# Side-chain chemistry at a nanobody interface with an acylphosphatase

A surface built from an alanine-rich helix and an acidic strand poses two chemical problems at once. The helix offers small methyl groups interspersed with long basic side chains, while the strand mixes carboxylates with aliphatic residues and backbone groups able to hydrogen-bond. The acylphosphatase of Desulfurispirillum indicum presents such a site, approached here by a 120-residue nanobody (VHH). All structures are models, and every effect on binding is a computed judgment of the predicted interface, not a measurement.

Target sequence: MQTLCYIVRGKVQGVGFRYFVHGVAQAMGIAGTVENLPDGSVRIYACLDEADQATFKARVAAGPPLSRVDEIEERKVQAHAFEGFRIVG

Starting nanobody: QVQLQESGGGLVQAGGSLRLSCAASGSISSFNIMGWYRQAPGKQRELVAHSILGGYTDYADSVKGRFTISRDNAKNTVYLQMNSLKPEDTAVYYCNARKVGTNTRIEDYWGQGTQVTVSS

Backbone model:
């Protein structure tokens, strides 16, 4: 179990992206957060087992129908305990 | 450089079926997302279906229950089975492959398209 930070860039705000990510996280049993950033990107914190990381990243990259994901920056971050998966801004 | 080649398009009567194929020049197991998009004249390209790493699939609402996306890794081919076709399905269909690895930028590849025409 690791905590990962993703910065998702492209056409990812105003297209239902945070709601989509929330749905993916709920289906996979993943705790963390999703947040729109002022620069137009979306930031995701996710607590993932190593076995789930590639699948979660692929599902996020697919995105909802009106989105276009151009880049996903991925970083391991200090472990954090989240209560469920929440949309925080 | 990855090449994607669509085949299986053509003219079909409403209610009929077609199966589109997309052959890749390399292993499709290296692509996290494979998909089909379509574009009708005067309209924007729209998602039809995704096949996503881990056995996940997504479909546009307009095609759910009628279209099925599948992969054959041994043949490096992605299929779109289209049943109960409607004139509204008339479009150029494009195969898409996306590689989501450790690189920040997503690698995105498109085929040239295959025409599907559904007559009433």

Residues are numbered sequentially along each chain, without an antibody numbering scheme, and all mutations are in the binder. Each trial modifies the current lead, initially the starting nanobody, and is compared with it.

In the starting model, binder I33 of CDR1 and H50, I52, L53 and Y56 of CDR2 lie against the target helix spanning A54 to A62. CDR3 reaches this helix through R98, V100 and G101, then follows the target strand from V69 to E73 with T104, R105 and I106.

## The helix face and the adjoining strand

Trial 1 introduces N32D/L53I. In CDR1, N32 only grazes target A58, while L53 in CDR2 rests on target A54 and A58. The pair is predicted to destabilize the complex severely. No reliable binding arrangement emerges, so the loss cannot be traced to a contact or to either mutation.

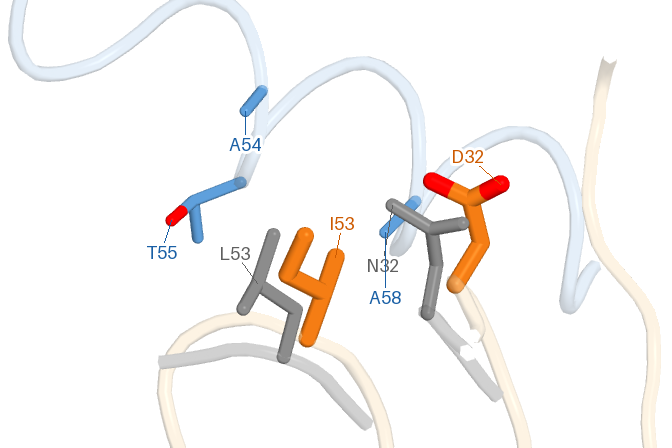
N32D/L53I laid onto the earlier design's pose near target A54, T55 and A58, with old side chains gray, new ones orange and target residues blue. The close-ups each come from a single predicted structure, whose polar contacts are dashed; the description keeps to bonds found in a majority of the models.

Trial 2 tests I106N/D108Q in CDR3. I106 lies against target V69, D70 and I72 and shares a backbone hydrogen bond with D70, whereas D108 has no lasting target contact. The variant comes out behind in the prediction. N106 keeps the backbone bond and adds one to the V69 backbone, but packs only against D70, and Q108 stays free. Binder N103 gains a backbone bond with target I72 as G101 loses its bond to target K57. Reduced nonpolar contact may be responsible, though the mutations are not separated.

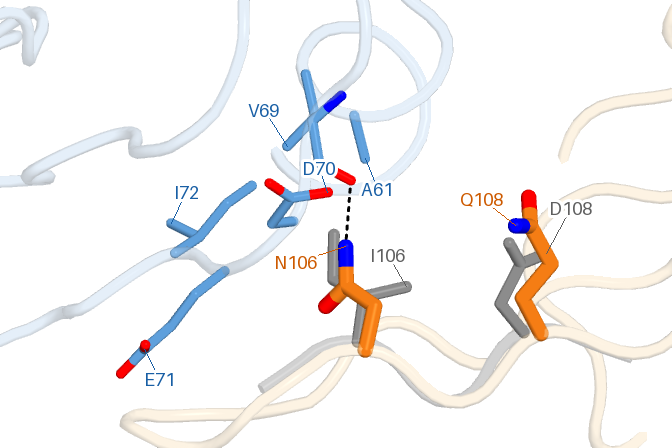
I106N/D108Q beside target V69, D70 and I72.

Trial 3 combines L53F/Y56R/I106T. L53 covers target A54 and A58, Y56 leans on target T55 and R59, and I106 sits on the strand at V69, D70 and I72. Together they are expected to hurt binding badly. The model finds no dependable placement, and with both helix and strand contacts altered, no single cause can be assigned.

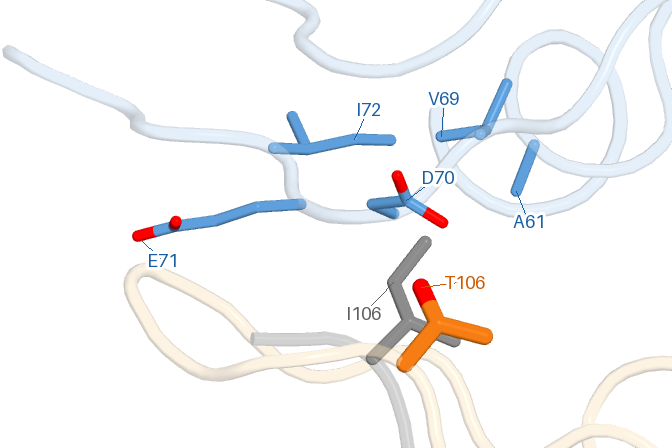
I106T shown with target V69, D70 and I72.

Trial 4 makes L53I/T102K, replacing the leucine over target A54 and A58 and a CDR3 threonine that brushes target K57. This pair is predicted to stabilize the complex and becomes the current lead. I53 adds target T55 to both alanine contacts, while K102 still only brushes K57. Binder I33 also reaches target A58, and I106 reaches target A61. The β-branched isoleucine may fit the shallow helix surface well, but it also appeared in the unfavorable trial 1, and the lysine could account for some or all of the gain.

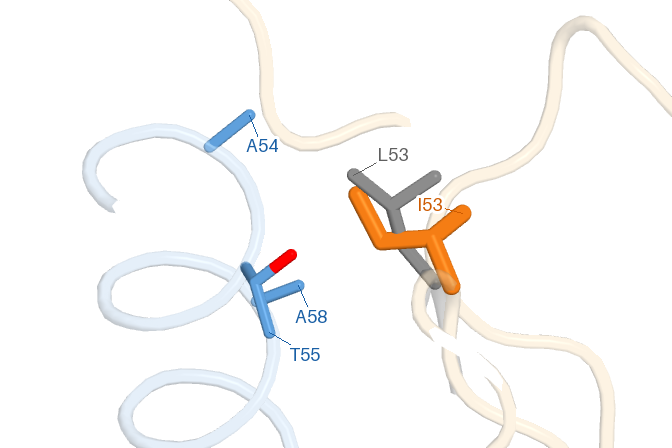
L53I against target A54, T55 and A58.

Trial 5 applies N32D/N103V/D108N at the margins of the interface. N32 is just within reach of target A58, N103 lightly touches target K57 and I72, and D108 makes no steady contact. The combination is expected to help, and all three mutations are carried forward. The new residues remain equally peripheral, and binder I106 loses its packing against target A61 and I72, so the contacts do not explain the improvement. The current lead now includes both mutations from trial 1, showing how much their effect depends on the surrounding sequence.

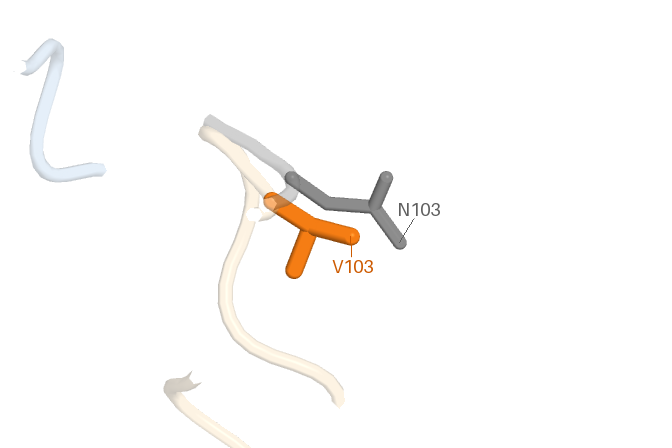
N103V, with no target residue near enough to be drawn.

## CDR2 and CDR3 across the site

Trial 6 examines H50M/Y56D in CDR2, where H50 contacts target A62 and Y56 spans target T55 and R59. The prediction puts this variant far behind. M50 retains A62, and D56 forms a salt bridge with R59 but leaves T55. Binder I106 regains target I72, while I52 loses target A62 and framework residue L47 loses a contact with target P65. The charge pair may be too exposed to water to make up for the aromatic ring, although H50M could also contribute.

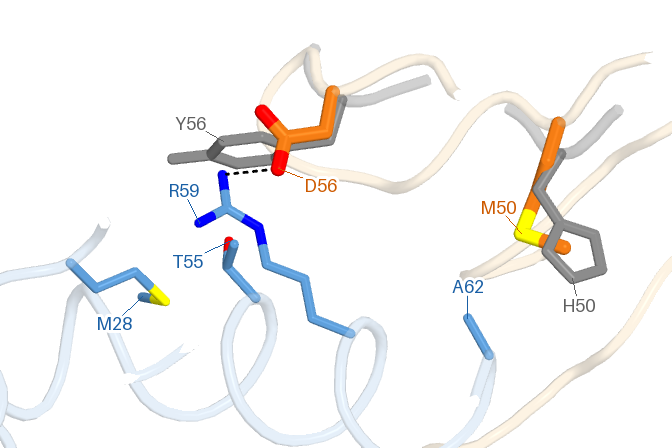
Y56D/H50M with target T55, R59 and A62.

Trial 7 pairs Y56Q/R98L. Besides the tyrosine on target T55 and R59, it replaces the CDR3 arginine that hydrogen-bonds to the backbone of target A61. A large destabilization is predicted, with no trustworthy model of the complex. A leucine side chain cannot donate that bond and glutamine lacks a ring, so either change is a plausible cause.

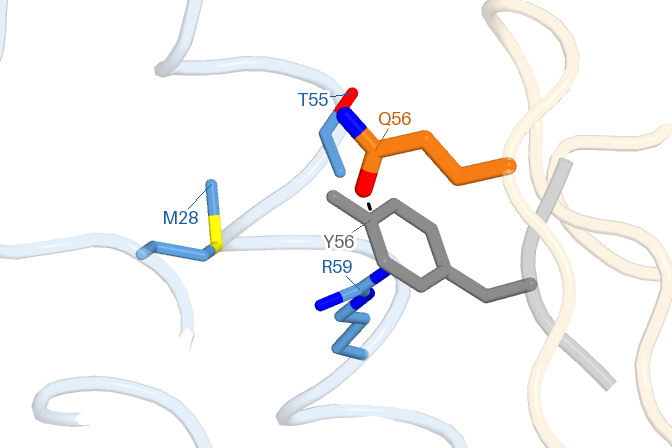
Y56Q near target T55 and R59.

Trial 8 makes I106N alone. In the current lead, I106 packs against target V69 and D70 and is backbone-bonded to D70. The mutation is expected to hurt considerably. Asparagine again keeps that bond and adds one to the V69 backbone, but the packing disappears. Binder T104 also loses its backbone bond with target I72 and its contact with target E73. The isoleucine probably helps seat this whole stretch of CDR3 on the strand, a role that an extra hydrogen bond does not fill.

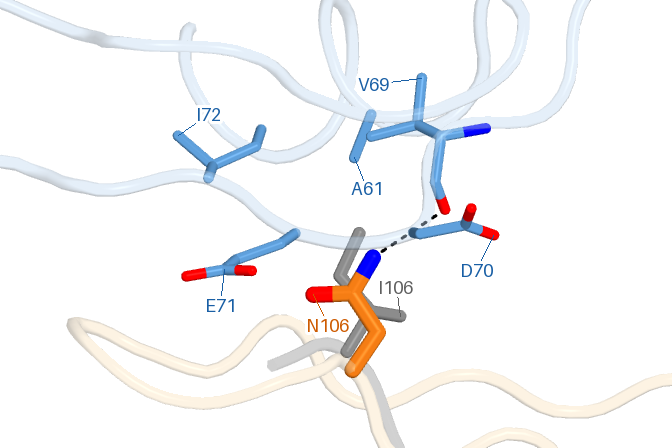
I106N along target V69, D70, E71 and I72.

Trial 9 introduces Y56W/V100I/I106T. The original residues contact target T55 and R59, K57 and A61, and V69 and D70, respectively. The trio falls well behind in the prediction. I100 preserves the valine's contacts, but W56 holds only R59, and T106 scarcely meets the strand and lacks the backbone bond to D70. Binder L47 also leaves target P65. Weaker contact at positions 56 and 106 is a likely explanation, though neither is isolated.

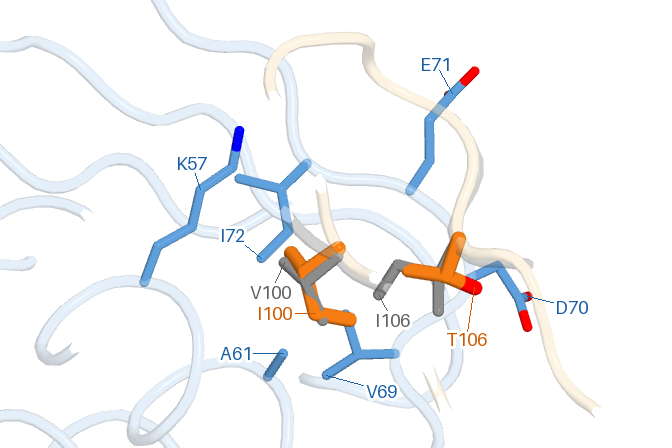
I106T/V100I with target K57, A61, V69 and D70.

Trial 10 changes CDR3 with R98S/K102D/I106N. R98 bonds to the target A61 backbone, K102 forms a salt bridge with target E74 in the current lead, and I106 rests on target V69 and D70. The complex is predicted to be strongly destabilized, and its geometry becomes uncertain. I106N was already costly alone. Shortening the arginine and placing a negative charge near E74 may add to the penalty.

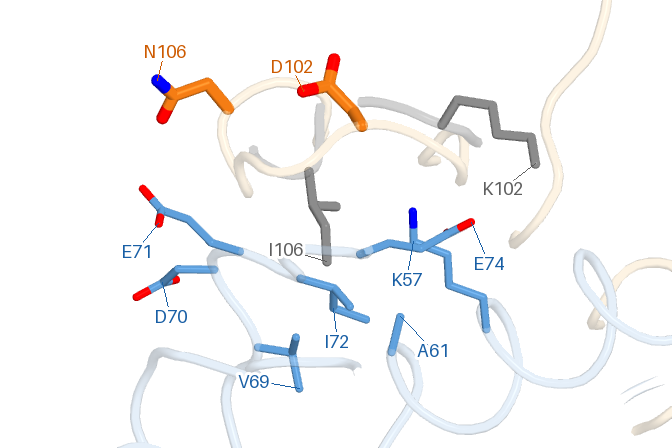
I106N/K102D laid onto the earlier design's pose, near target K57, V69, D70 and E74.

## Side chains over the helix and strand

Trial 11 tests I53T, at the CDR2 residue covering target A54, T55 and A58. It comes out behind in the prediction. Threonine makes only glancing contact with all three. Because it keeps the β-branch while being shorter and more polar, branching alone appears insufficient, and this patch probably needs more nonpolar surface.

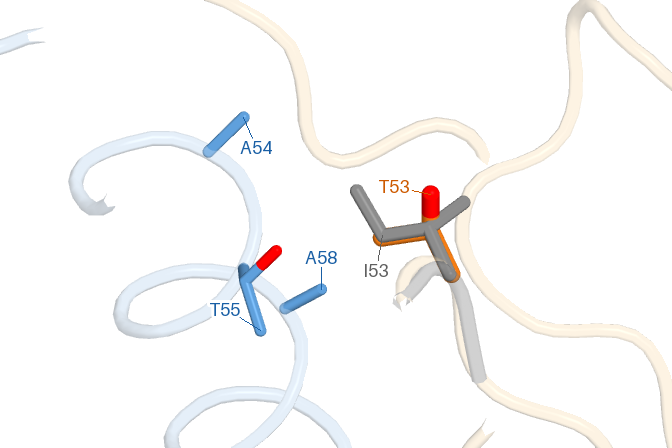
I53T over target A54, T55 and A58.

Trial 12 makes I106L, exchanging the residue on target V69 and D70 for its isomer. The swap is expected to hurt. Leucine maintains the backbone bond to D70 and the contact with V69, but packs against target E71 in place of D70. Since size and hydrophobicity hardly change, the preference for isoleucine likely reflects its shape, or the tendency of β-branched residues to favor an extended backbone.

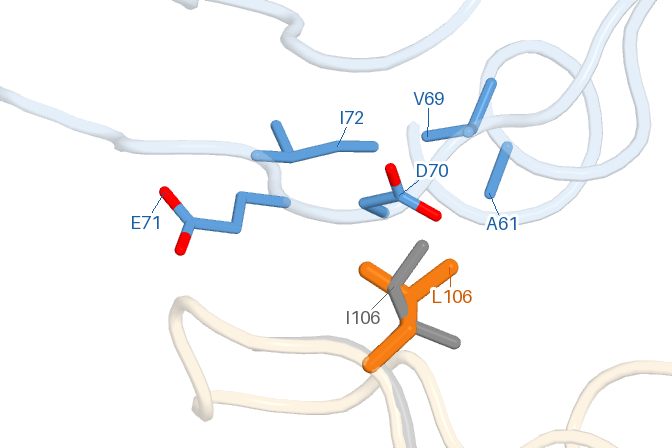
I106L beside target V69, D70 and E71.

Trial 13 combines T104A/I106Y. T104 touches target E71 and E73 and pairs with the I72 backbone, while I106 touches target V69 and D70 and pairs with the D70 backbone. Predicted stability drops sharply. A104 has no persistent target contact. Y106 packs against V69 and D70 and bonds to the V69 backbone, but the D70 pairing is gone. Losing both backbone links plausibly loosens CDR3 from the strand, with each mutation's share unknown.

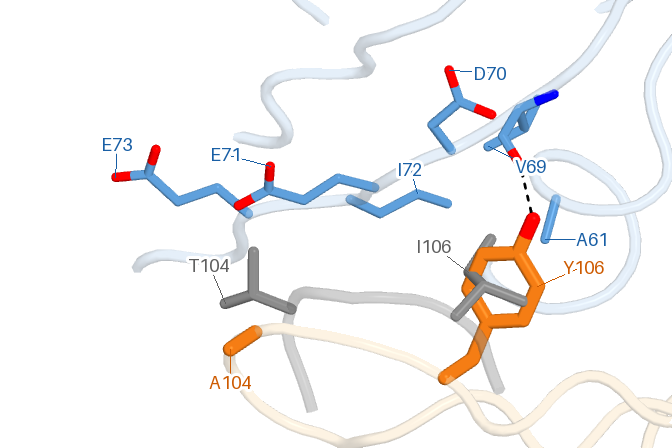
I106Y/T104A along the target strand from V69 to E73.

Trial 14 places Y56K alone at the position resting on target T55 and R59. This is predicted to destabilize the complex. Lysine still contacts R59 but not T55, and binder L47 loses target P65 as I106 regains target I72. A positive charge beside R59 may be unfavorable. However, the acidic and aromatic replacements modelled earlier also lost T55, suggesting that tyrosine's fit across both residues matters.

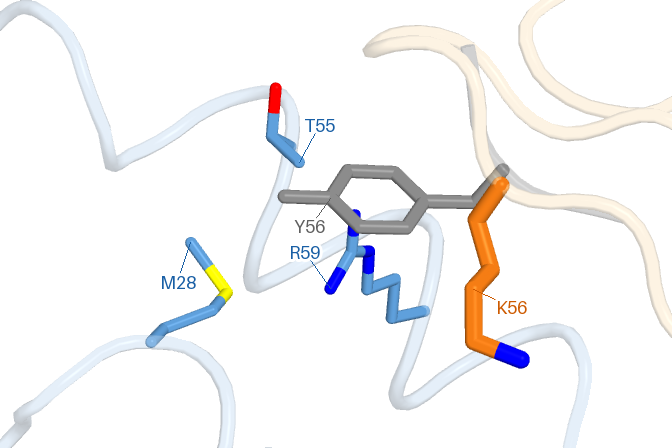
Y56K next to target T55 and R59.

## Loop residues around target K57 and A58

Trial 15 introduces G101A in CDR3, where the glycine backbone hydrogen-bonds to target K57. The variant comes out ahead in the prediction and takes over as the current lead. A101 keeps that bond and packs against target A54. The backbones of binder V100 and V103 now also bond to K57, and V100 reaches target A58, although L47 and I52 lose target P65 and A62, respectively. The methyl group probably fills a small gap and steadies the loop around the lysine.

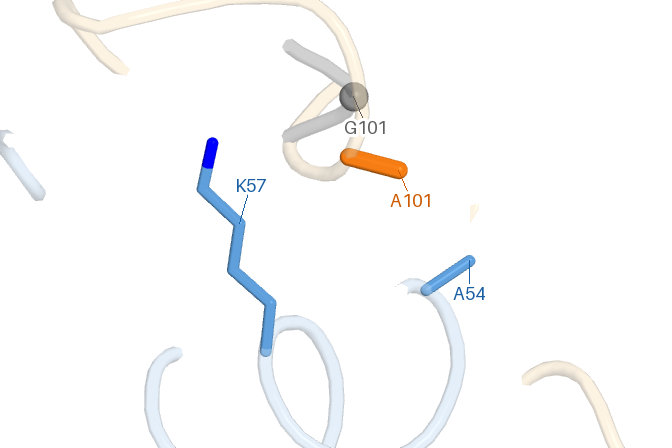
G101A with target A54 and K57.

Trial 16 applies Y56R/R98H/I106L, altering the tyrosine on target T55 and R59, the arginine bonded to target A61, and the isoleucine on target V69 and D70. The set is expected to hurt greatly, and no credible bound arrangement is obtained. I106L and a positive charge at position 56 were each unfavorable alone, so the effect of the shorter histidine cannot be judged.

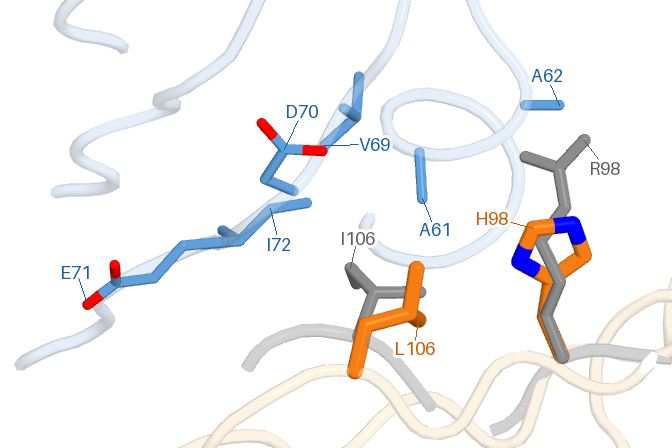
I106L/R98H laid onto the earlier design's pose, near target A61, A62, V69 and D70.

Trial 17 makes K102T, restoring the starting residue at a position with no stable target contact in the current lead. The prediction places it far behind, without a well-defined complex. Direct contacts do not account for this. Lysine might influence loop conformation or attraction to the acidic strand, but threonine was compatible with the starting interface, so the effect seems to depend on context.

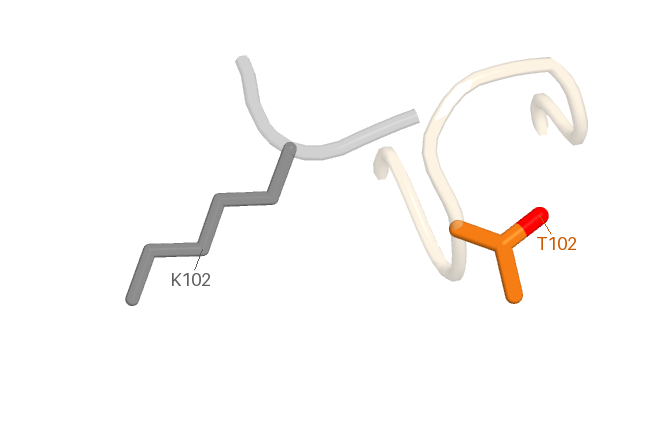
K102T laid onto the earlier design's pose, with no target residue close enough to be drawn.

Trial 18 tests A101H. The alanine touches target A54, and its backbone bonds to target K57. Substantial destabilization is predicted. H101 retains the bond but loses A54, and binder V100 gives up its K57 bond and its packing against target A58 and A61. New contacts of binder T104 with target I72 and I106 with target E71 do not compensate. A ring seems too large for a space that accommodates glycine or alanine, and it may push the loop away from the helix.

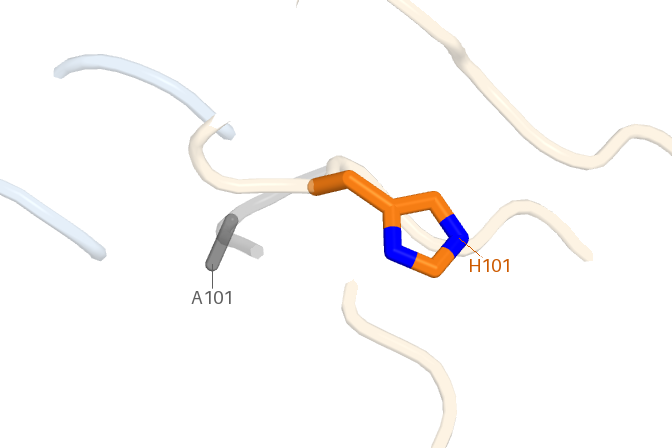
A101H, with the old binder laid onto the new pose and no target residue near enough to be drawn.

Trial 19 makes D32L in CDR1, where the aspartate only skims target A58. The mutation is expected to hurt markedly. Leucine does pack against A58, and binder T104 gains target I72, but I53 loses target T55 and V100 loses both its bond and its packing with target K57. The added nonpolar bulk appears to disturb neighboring contacts worth more than its own.

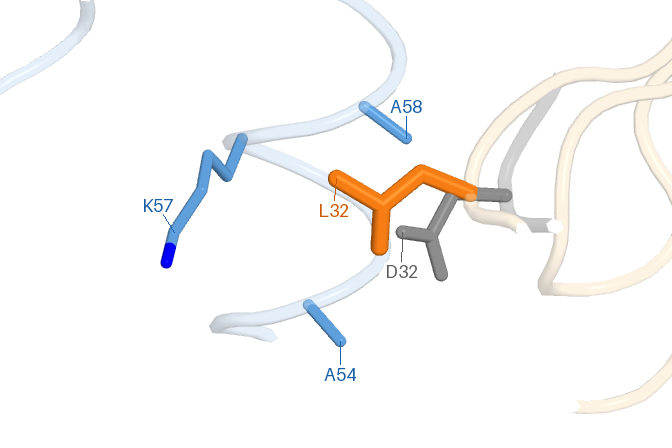
D32L near target A54, K57 and A58.

## What the predictions favor at this site

The best design overall is the lead from trial 15, carrying N32D/L53I/G101A/T102K/N103V/D108N. It comes out far ahead of the starting nanobody in the prediction, and its interface is modelled with confidence.

Final nanobody: QVQLQESGGGLVQAGGSLRLSCAASGSISSFDIMGWYRQAPGKQRELVAHSIIGGYTDYADSVKGRFTISRDNAKNTVYLQMNSLKPEDTAVYYCNARKVAKVTRIENYWGQGTQVTVSS

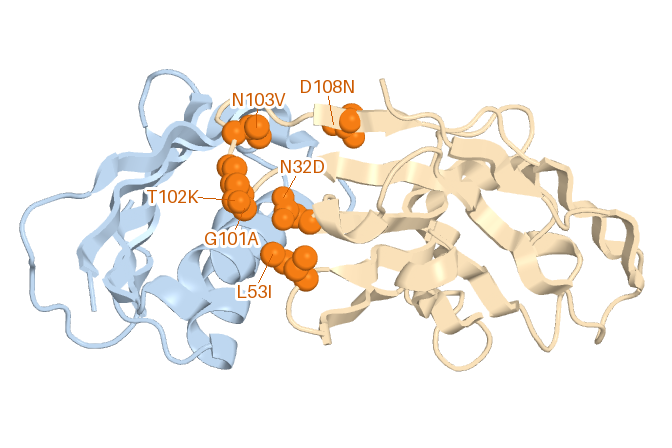
The whole final complex, with the target pale blue, the binder pale orange and side chains that differ from the start as orange spheres.

On the helix, the predictions favor compact nonpolar side chains. Binder I33, I52, I53 and V100, together with H50, cover the target alanines, and position 53 does better with isoleucine than threonine. Tyrosine at binder position 56 spans target T55 and R59. Alanine is the preferred size at position 101, in a loop where the backbones of binder residues 100, 101 and 103 all bond to target K57. Binder R98 bonds to the target A61 backbone and seems worth keeping, although it was never changed alone.

Along the strand, the predictions favor backbone pairing of binder T104 with target I72 and of I106 with target D70, with isoleucine preferred even over leucine at 106. At the margins, they favor aspartate over leucine at binder position 32 and lysine over threonine at 102. The changes to avoid are polar replacements at 53 or 106, loss of the tyrosine at 56, bulk at 101, and any new contact gained at the expense of the packing and backbone bonds around it.